# Side-chain changes in an antibody Fv designed against a GntR-family regulator

The starting design is an antibody Fv that sits against a helical surface of a GntR-family transcriptional regulator from Limimaricola cinnabarinus. All structures and outcomes here come from computation, not measurement.

Target sequence: MTELREENFLREAVEVAAVARVAQIRTDAQLARLSRNLKLQGLLVEDGDFQGFFEADLEFHELILGFTGFPKVALVVGQMSFQLRRARMLILPEAGRPAETLDEHGAIMRAIEARDAEAARAAMSRHLRQLIHRIEPLELHHPEYFRPS

Starting design: VH: DVQLQESGPSLVKPSQTLSLTCSVTGDSKKIIIRSWIRKFPGNRLEYMGYVLNPDYTTYNPSLKSRISITRDTSKNQYYLDLNSVTTEDTATYYCANGVGSYWGQGTLVTVSA VL: DIVLTQSPATLSVTPGNSVSLSCRASQSVYRDLHWYQQKSHESPRLLIKFSRYRNSGIPSRFSGSGSGTDFTLSINSVETEDFGMYFCQQVGSRNQTFGGGTKLEIK

A model of the two together, with the target as the first chain:
Amino acid sequence: MTELREENFLREAVEVAAVARVAQIRTDAQLARLSRNLKLQGLLVEDGDFQGFFEADLEFHELILGFTGFPKVALVVGQMSFQLRRARMLILPEAGRPAETLDEHGAIMRAIEARDAEAARAAMSRHLRQLIHRIEPLELHHPEYFRPS
Amino acid sequence: DVQLQESGPSLVKPSQTLSLTCSVTGDSKKIIIRSWIRKFPGNRLEYMGYVLNPDYTTYNPSLKSRISITRDTSKNQYYLDLNSVTTEDTATYYCANGVGSYWGQGTLVTVSA
Amino acid sequence: DIVLTQSPATLSVTPGNSVSLSCRASQSVYRDLHWYQQKSHESPRLLIKFSRYRNSGIPSRFSGSGSGTDFTLSINSVETEDFGMYFCQQVGSRNQTFGGGTKLEIK
């Protein structure tokens, strides 16, 4: 619980910086890979394949981290994201939240396509804060989902 | 139980803008990728493009200088604008979701003087 | 962009027989290929998604296979309602494309 909030704080600090860098330096090939992943996310949500959507969502973030050109950044954040991954699995199939997540990814993609570092920062920051916002009601009403490991 | 329906003019003059509306009724949350596709005489299908929230779009490169796909979520509608049409734009226009499980009925648009 | 070539252009079959329709991509689209049926004056109907998964409500006589560049739609024991046009669509690139279609007609 506290560990989850600490992971999200660190993740927000790193991924916001990463996406801002990627918006400025990405190649057209890297944009195409991100765009393909985003389209796949949309298709999986429409198809009701929420497990597949979750996997594509994880890949979207991993691609952005990898495209910074800093492989240690991607490795460190990947190692620390398992609690956030678990929490996302708990909330994704409920209340249309995959569609909200996809909307947030769309805003990130538009900023990356436009090479707009400030828009990319804002879009990623807003997106990452939504995980905590979606989790807080679950923690209050379903504390059993948040048992310490 | 999602339904999509195209509406707009059936006849447009060359050089004008073709404007179509896709109305979504029923469980609109199942429509994530909002697409336009057209079918030419002779059964050739062309994917024109799509819009994702908030306004991420991808357009067919052959159309990108002429096409705009927009949406109004408060009305459960999305739109196609195709500028500077010619007789070669005569086609049946469909709106559809991304995976293609929901399609409108299609609307024939004829471009002629 | 990725060109999808469907063959044959026309396929004549006696009901009860089985057929295979081919779709070949100019570059790999992985498994990101859909199959549609379109009858006269109707909208396209999704049959197979992601190369091999039947859409909800599609009879089991329809099946799909393939990955990369070569894809097949198979129809076991063709029924009279199966006649019409069949299209493949690739969704593996930013610019999605359709094949030119195969007409399935009664022999």
């Amino acid at each position: 619980m506290t560990e989850l909030r600490e992971e999200n704080f660190l993740r927000e600090a790193v991924e916001v910086a990463a996406v801002a860098r990627v918006a400025q330096i990405r190649t057209d090939a890297q944009l195409a890979r991100l765009s393909r992943n985003l389209k796949l996310q949309g298709l999986l949500v429409e198809d009701g394949d929420f497990q597949g959507f979750f996997e594509a969502d994880l890949e979207f973030h991993e691609l952005i981290l990898g495209f910074t050109g800093f492989p240690k950044v991607a490795l460190v954040v990947g190692q620390m994201s398992f609690q956030l991954r678990r929490a996302r699995m708990l909330i994704l199939p409920e209340a249309g939240r995959p569609a909200e997540t996809l909307d947030e990814h769309g805003a990130i993609m538009r900023a990356i396509e436009a090479r707009d570092a400030e828009a990319a920062r804002a879009a990623m920051s807003r997106h990452l804060r939504q995980l905590i916002h979606r989790i807080e009601p679950l923690e209050l009403h379903h504390p059993e989902y948040f048992r310490p490991s | 139980d999602v339904q999509l329906q195209e509406s707009g003019p059936s006849l447009v003059k060359p050089s004008q803008t073709l404007s179509l509306t896709c109305s979504v009724t029923g469980d609109s949350k199942k429509i994530i990728i909002r697409s336009w596709i057209r079918k030419f005489p002779g059964n050739r299908l062309e994917y024109m493009g799509y819009v994702l929230n908030p306004d991420y779009t991808t357009y067919n490169p052959s159309l990108k200088s002429r096409i705009s796909i927009t949406r109004d979520t408060s009305k459960n509608q999305y739109y196609l604008d195709l500028n500077s049409v010619t007789t070669e734009d005569t086609a049946t226009y469909y709106c559809a979701n991304g995976v293609g499980s929901y399609w409108g009925q299609g609307t024939l648009v004829t471009v002629s003087a | 962009d990725i060109v999808l070539t469907q063959s044959p252009a026309t396929l004549s079959v006696t009901p009860g027989n089985s057929v295979s329709l081919s779709c070949r991509a100019s570059q790999s689209v992985y498994r990101d290929l859909h199959w549609y049926q379109q009858k006269s004056h109707e909208s396209p109907r999704l049959l197979i998604k992601f190369s091999r998964y039947r859409n909800s409500g599609i009879p089991s006589r329809f099946s799909g296979s393939g990955s990369g560049t070569d894809f097949t739609l198979s129809i076991n024991s063709v029924e009279t309602e199966d006649f019409g046009m069949y299209f493949c669509q690739q969704v593996g690139s930013r610019n999605q494309t359709f094949g030119g279609g195969t007409k399935l007609e009664i022999k």

Numbering runs sequentially along each chain and follows no antibody scheme. Binder residues are marked VH or VL, and all others belong to the target.

The first and third VH loops converge on target Glu46, forming hydrogen bonds through VH Asn97 and the backbone of VH Ile32, Ile33, Gly98 and Val99. VH Tyr56 lies against target Leu38, Met109 and Arg110. VL Phe50 covers target Leu40 and Leu43, while VL Lys49 pairs with Asp47.

## Trial 1: VL Arg54

Given the change of VL arginine 54 to leucine, binding is expected to improve. Neither side chain, in the second VL loop, keeps a steady contact with the target, so the contacts do not explain the gain. This variant becomes the current lead.

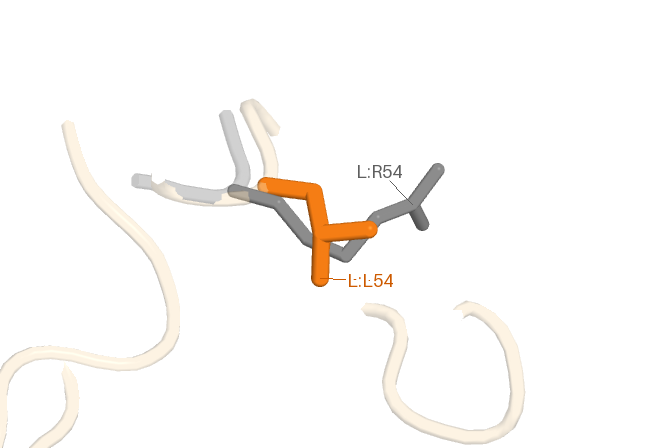
VL arginine 54 to leucine, with no target residue near enough to draw; close-ups show old side chains in gray, new ones in orange and target residues in blue. In every panel, a dashed line is a polar contact in that particular model; the discussion ignores those that don't recur across predictions.

## Trial 2: VH Asp55 and Tyr56

With VH aspartate 55 changed to arginine and VH tyrosine 56 to phenylalanine, predicted binding is weaker than for the current lead. VH Arg55 gains a backbone hydrogen bond to Arg110 but brings like charges together. VH Phe56 keeps the ring's packing but lacks the hydroxyl that bonds to Ser35, and neighbouring loop residues lose contact with Asp103, Gly106 and Ala107. Either change could be responsible, and neither is kept.

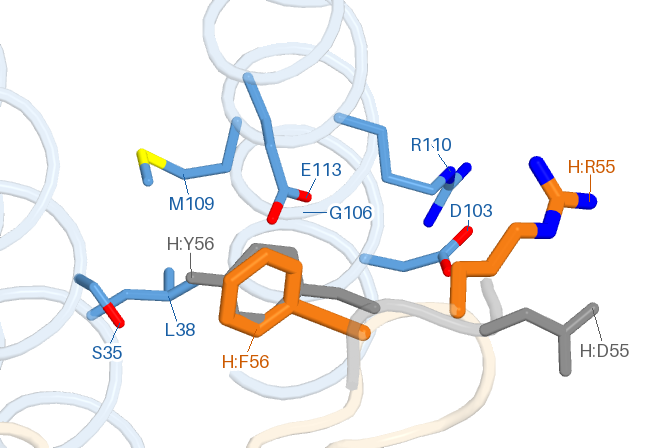
VH aspartate 55 to arginine and tyrosine 56 to phenylalanine, with target Ser35, Leu38, Met109 and Arg110.

## Trial 3: VH Ile32 and VL Arg94

Introduced into the current lead, VH isoleucine 32 to valine and VL arginine 94 to asparagine roughly preserve modelled binding. VH Val32, still branched and nonpolar, retains Val45 and Glu46 and adds Leu102. In the third VL loop, Asn94 exchanges a salt bridge with target Glu113 for hydrogen bonds to the backbone of target Ala32 and Arg36. Gains and losses may balance, and the lead stays as it is.

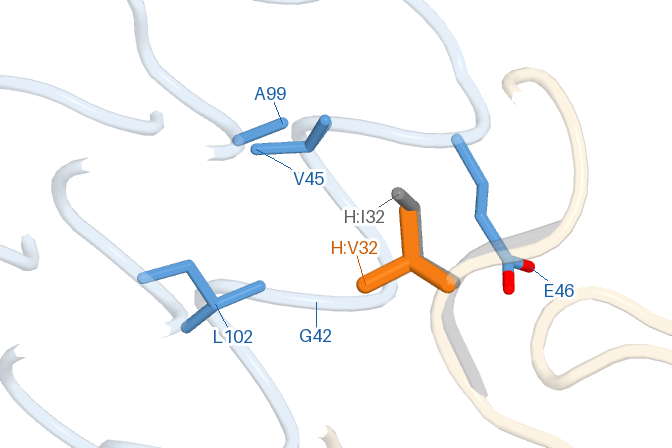
VH isoleucine 32 to valine, with target Val45, Glu46 and Leu102.

## Trial 4: VH Leu52 and Val99

Evaluated together, VH leucine 52 to isoleucine and VH valine 99 to serine hurt predicted binding. VH Ile52 keeps Leu38 and also reaches Leu102. VH Ser99 holds its backbone bond to Glu46 but gives up Leu43, and VL Lys49 no longer packs against Asp47. Lost nonpolar contact at VH position 99 is a plausible cause, though it is not tested alone. Both changes are dropped.

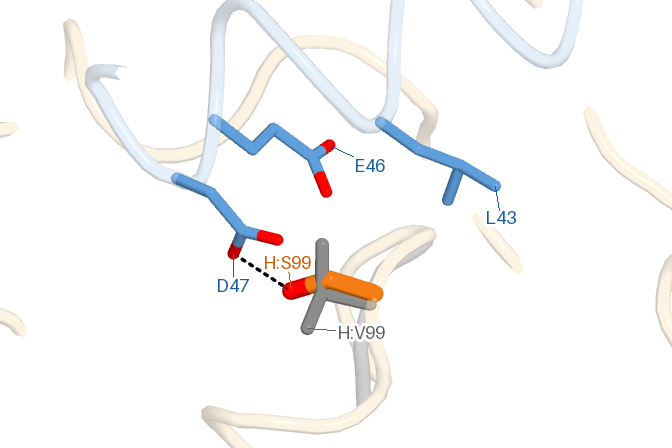
VH valine 99 to serine, with target Leu43, Glu46 and Asp47.

## Trial 5: VH Ile32 and Asn97

For VH isoleucine 32 to tyrosine with VH asparagine 97 to aspartate, the computed interface is far worse than that of the current lead. Both original residues contact Glu46, but the variant cannot be placed reliably, so its contacts are unknown. Aspartate may repel Glu46, and tyrosine may be too bulky beside Val45. The lead is unchanged.

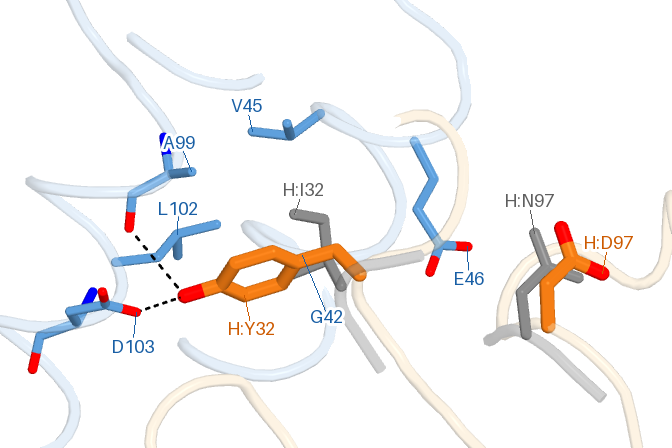
VH isoleucine 32 to tyrosine and asparagine 97 to aspartate, with target Val45, Glu46 and Leu102.

## Trial 6: VH Ile32 and Val99

Given VH isoleucine 32 to lysine and VH valine 99 to tyrosine, expected binding is greatly diminished. In the lead, these compact side chains rest on Val45 and Leu43 respectively. No dependable bound arrangement emerges for the variant, so it is only an inference that a long charged chain or a large ring fits poorly around Glu46. Neither is carried forward.

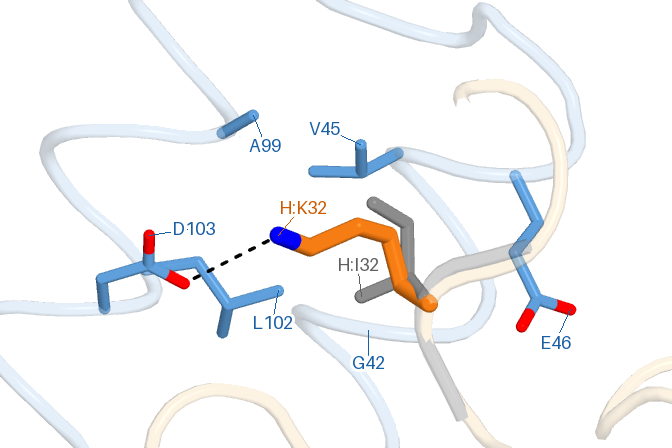
VH isoleucine 32 to lysine, with target Val45, Glu46 and Leu102.

## Trial 7: VH Val99 and VL Arg94

With VH valine 99 changed to leucine and VL arginine 94 to glutamate, predicted binding is stronger than for the current lead. VH Leu99 keeps the backbone bond to Glu46 and shifts its packing from Leu43 to Glu46 and Asp47. VL Glu94 leaves Ser35 and the Glu113 salt bridge to lie against Ala32 and Arg36. Leucine's longer reach may help, as may a negative charge near Arg36, but their effects cannot be separated. Both enter the lead.

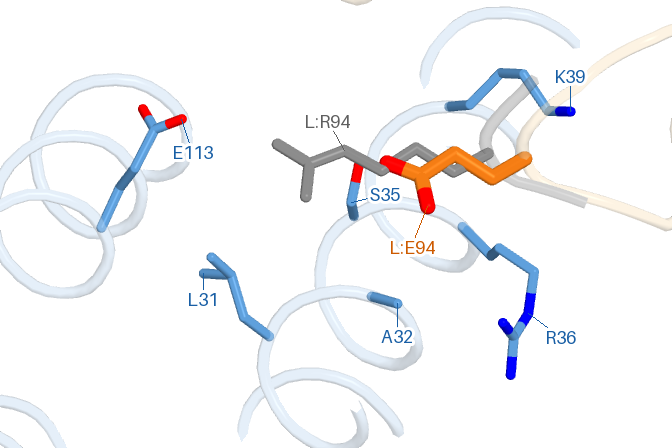
VL arginine 94 to glutamate, with target Ala32, Ser35, Arg36 and Glu113.

## Trial 8: VH Thr58 and VL Lys49

Built into the current lead, VH threonine 58 to histidine and VL lysine 49 to phenylalanine loosen modelled binding. VH Thr58 only grazes Ser35, and histidine finds no lasting partner. In the framework, VL Phe49 still touches Asp47 but cannot form lysine's salt bridge, which seems the likelier source of the loss. The pair is discarded.

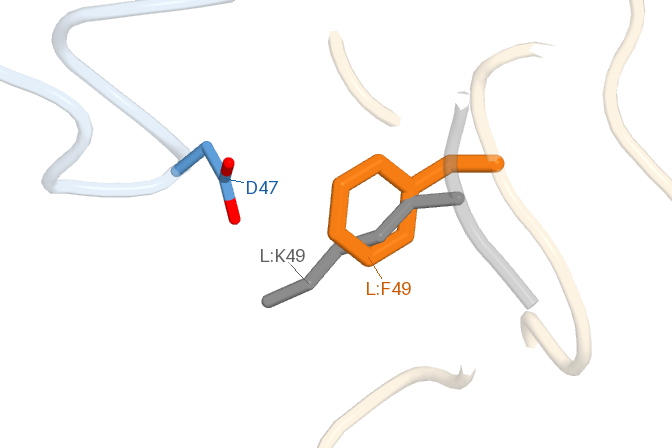
VL lysine 49 to phenylalanine, with target Asp47.

## Trial 9: VH Pro54 and Gly98

Assessed as a pair, VH proline 54 to glutamine and VH glycine 98 to serine hurt predicted binding severely. VH Gln54 trades proline's contacts with Gly106 and Ala107 for Asp103 and a backbone bond to Arg110. VH Ser98 retains the backbone bond to Glu46, while VH Ile33 loses Leu43. These shifts hardly explain so large a fall, although the third VH loop may need glycine's small size or conformational freedom. The lead stands.

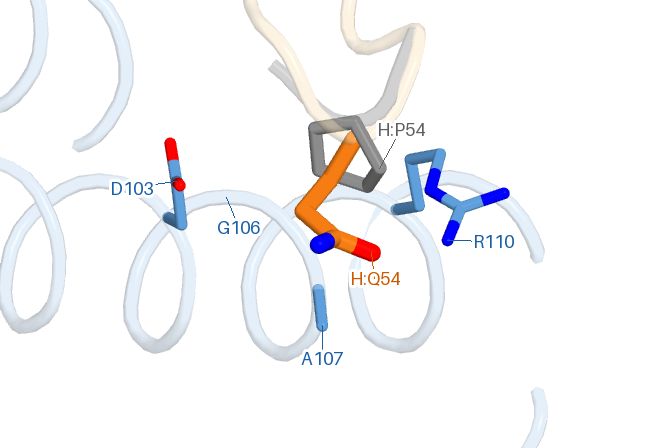
VH proline 54 to glutamine, with target Asp103, Gly106, Ala107 and Arg110.

## Trial 10: VH Asn97 and Gly98

For VH asparagine 97 to serine with VH glycine 98 to glutamine, the computed interface is far poorer than the current lead's. Both original residues hydrogen-bond to Glu46, whereas the variant's placement is too uncertain to assign contacts. Serine may be too short to replace asparagine, and a side chain at VH position 98 may again disturb the loop. Neither change is retained.

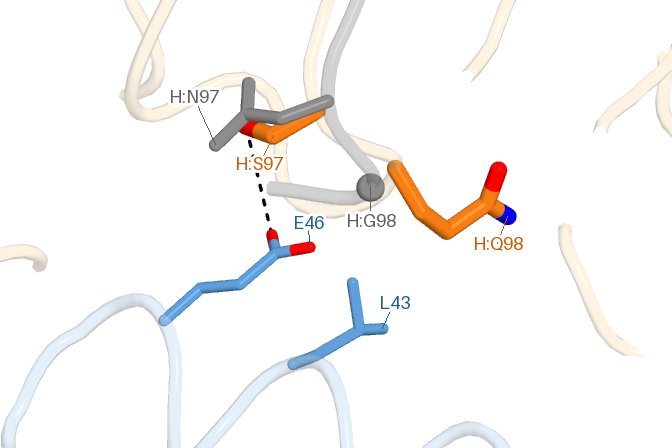
VH asparagine 97 to serine and glycine 98 to glutamine, with target Leu43 and Glu46.

## Trial 11: VH Leu52 and Pro54

Given VH leucine 52 to phenylalanine and VH proline 54 to serine, binding is expected to improve. VH Phe52 extends from Leu38 to Leu102, a nonpolar patch that plausibly suits a ring. VH Ser54 keeps Gly106, exchanges Ala107 for Asp103 and adds a backbone bond to Arg110. Elsewhere, VH Tyr56 gains packing against Ser35, and VH Ile33 loses Leu43.

Similar contacts appear in the unfavourable trials 4 and 9, so neither change can claim the gain alone. Both join the current lead.

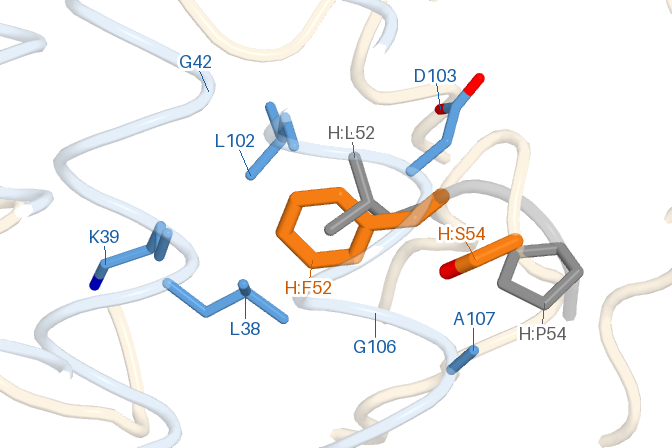
VH leucine 52 to phenylalanine and proline 54 to serine, with target Leu38, Leu102, Asp103 and Gly106.

## Trial 12: VH Lys30 and Ile33

With VH lysine 30 changed to glutamine and VH isoleucine 33 to threonine, predicted binding is weaker than for the current lead. VH position 30 merely brushes Glu46 in either form. VH Thr33 adds a hydrogen bond to Glu46 but surrenders packing against Lys39 and Gly42. Surrounding contacts rearrange: VH Phe52 and Thr58 meet target Lys39, while VL Val91 loses its bond to it and VL Phe50 leaves Leu40. The added polar contact apparently fails to offset the losses, and the pair is dropped.

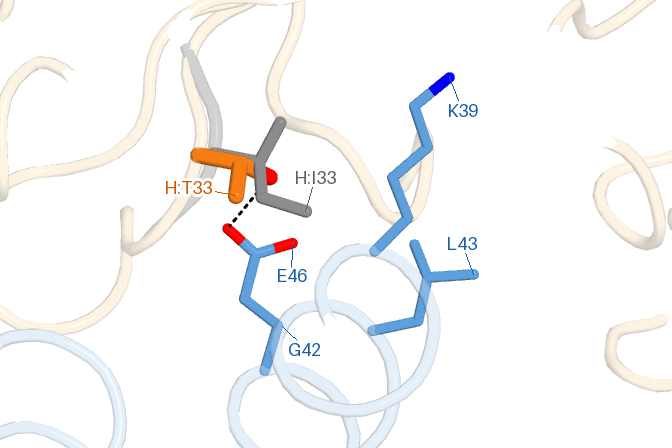
VH isoleucine 33 to threonine, with target Lys39, Gly42, Leu43 and Glu46.

## Trial 13: VH Ile33 and Asp55

Placed in the current lead, VH isoleucine 33 to arginine and VH aspartate 55 to tryptophan greatly loosen modelled binding. VH Arg33 loses Gly42 and sets a positive side chain against Lys39. Where aspartate scarcely reaches Arg110, VH Trp55 covers Gly106, Ala107 and Arg110, but VH Ser54 loses its own contacts there. Charge repulsion and crowding may both contribute. Neither change is kept.

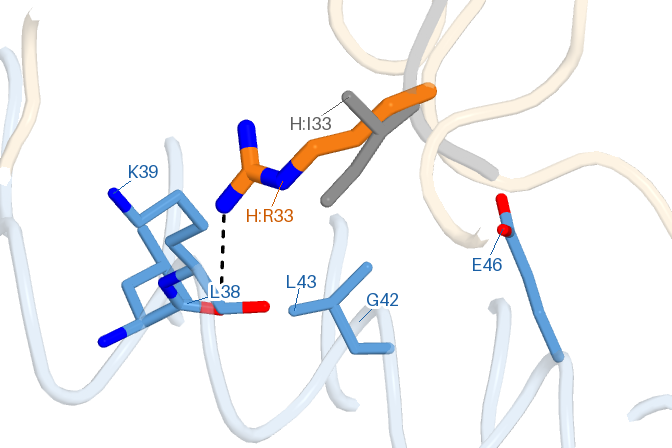
VH isoleucine 33 to arginine, with target Lys39, Gly42 and Glu46.

## Trial 14: VH Asp55

Evaluated alone, VH aspartate 55 to glutamate neither clearly helps nor hurts predicted binding. The longer side chain forms a salt bridge with Arg110, VH Asn53 bonds to Asp103, and VH Ile33 regains Leu43. However, VH Ile32 and Phe52 both lose target Leu102, which may cancel the benefit. The change is not adopted.

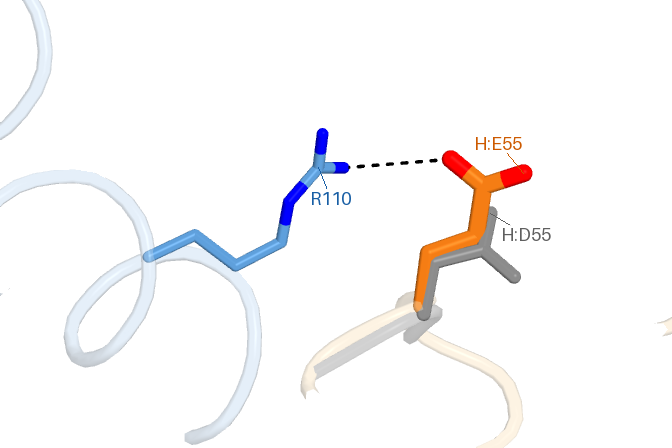
VH aspartate 55 to glutamate, with target Arg110.

## The final design and what the target favors

The best design is the lead from trial 11, whose interface is confidently modelled and whose predicted binding is far better than the start's. Its new residues are VH Phe52, Ser54 and Leu99, and VL Leu54 and Glu94.

Final design: VH: DVQLQESGPSLVKPSQTLSLTCSVTGDSKKIIIRSWIRKFPGNRLEYMGYVFNSDYTTYNPSLKSRISITRDTSKNQYYLDLNSVTTEDTATYYCANGLGSYWGQGTLVTVSA VL: DIVLTQSPATLSVTPGNSVSLSCRASQSVYRDLHWYQQKSHESPRLLIKFSRYLNSGIPSRFSGSGSGTDFTLSINSVETEDFGMYFCQQVGSENQTFGGGTKLEIK

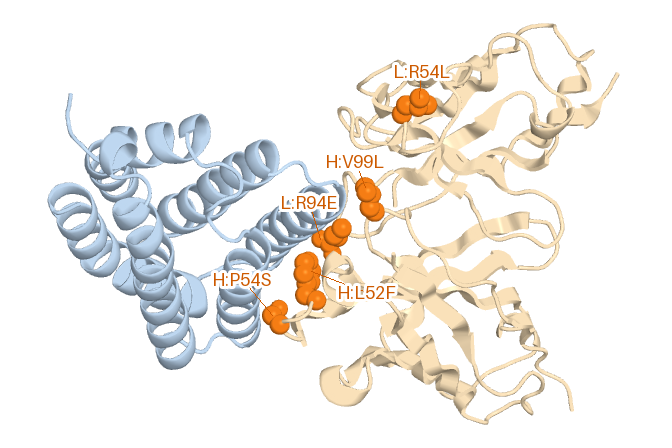
The final complex, with the target in pale blue, the binder in pale orange and side chains that differ from the start as orange spheres.

The predictions favor a close fit around target Glu46, built from backbone hydrogen bonds and VH Asn97, with glycine at VH position 98. Branched nonpolar side chains flank this site: isoleucine or valine at VH 32, isoleucine at VH 33 and leucine at VH 99. Further out, they favor aromatic VH Phe52 and Tyr56 over target Leu38, a small serine at VH 54, and either acidic residue at VH 55 near target Arg110. On VL, the preferred design has Lys49 opposite target Asp47, Phe50 over the target's leucines, Glu94 by target Ala32, and Leu54 away from direct contact.

Because most changes come in pairs, the cautions are inferences. The predictions argue against bulky or charged replacements around Glu46, small polar residues at VH 33 or 99, any side chain at VH 98, arginine or tryptophan at VH 55, and loss of the salt bridge to Asp47.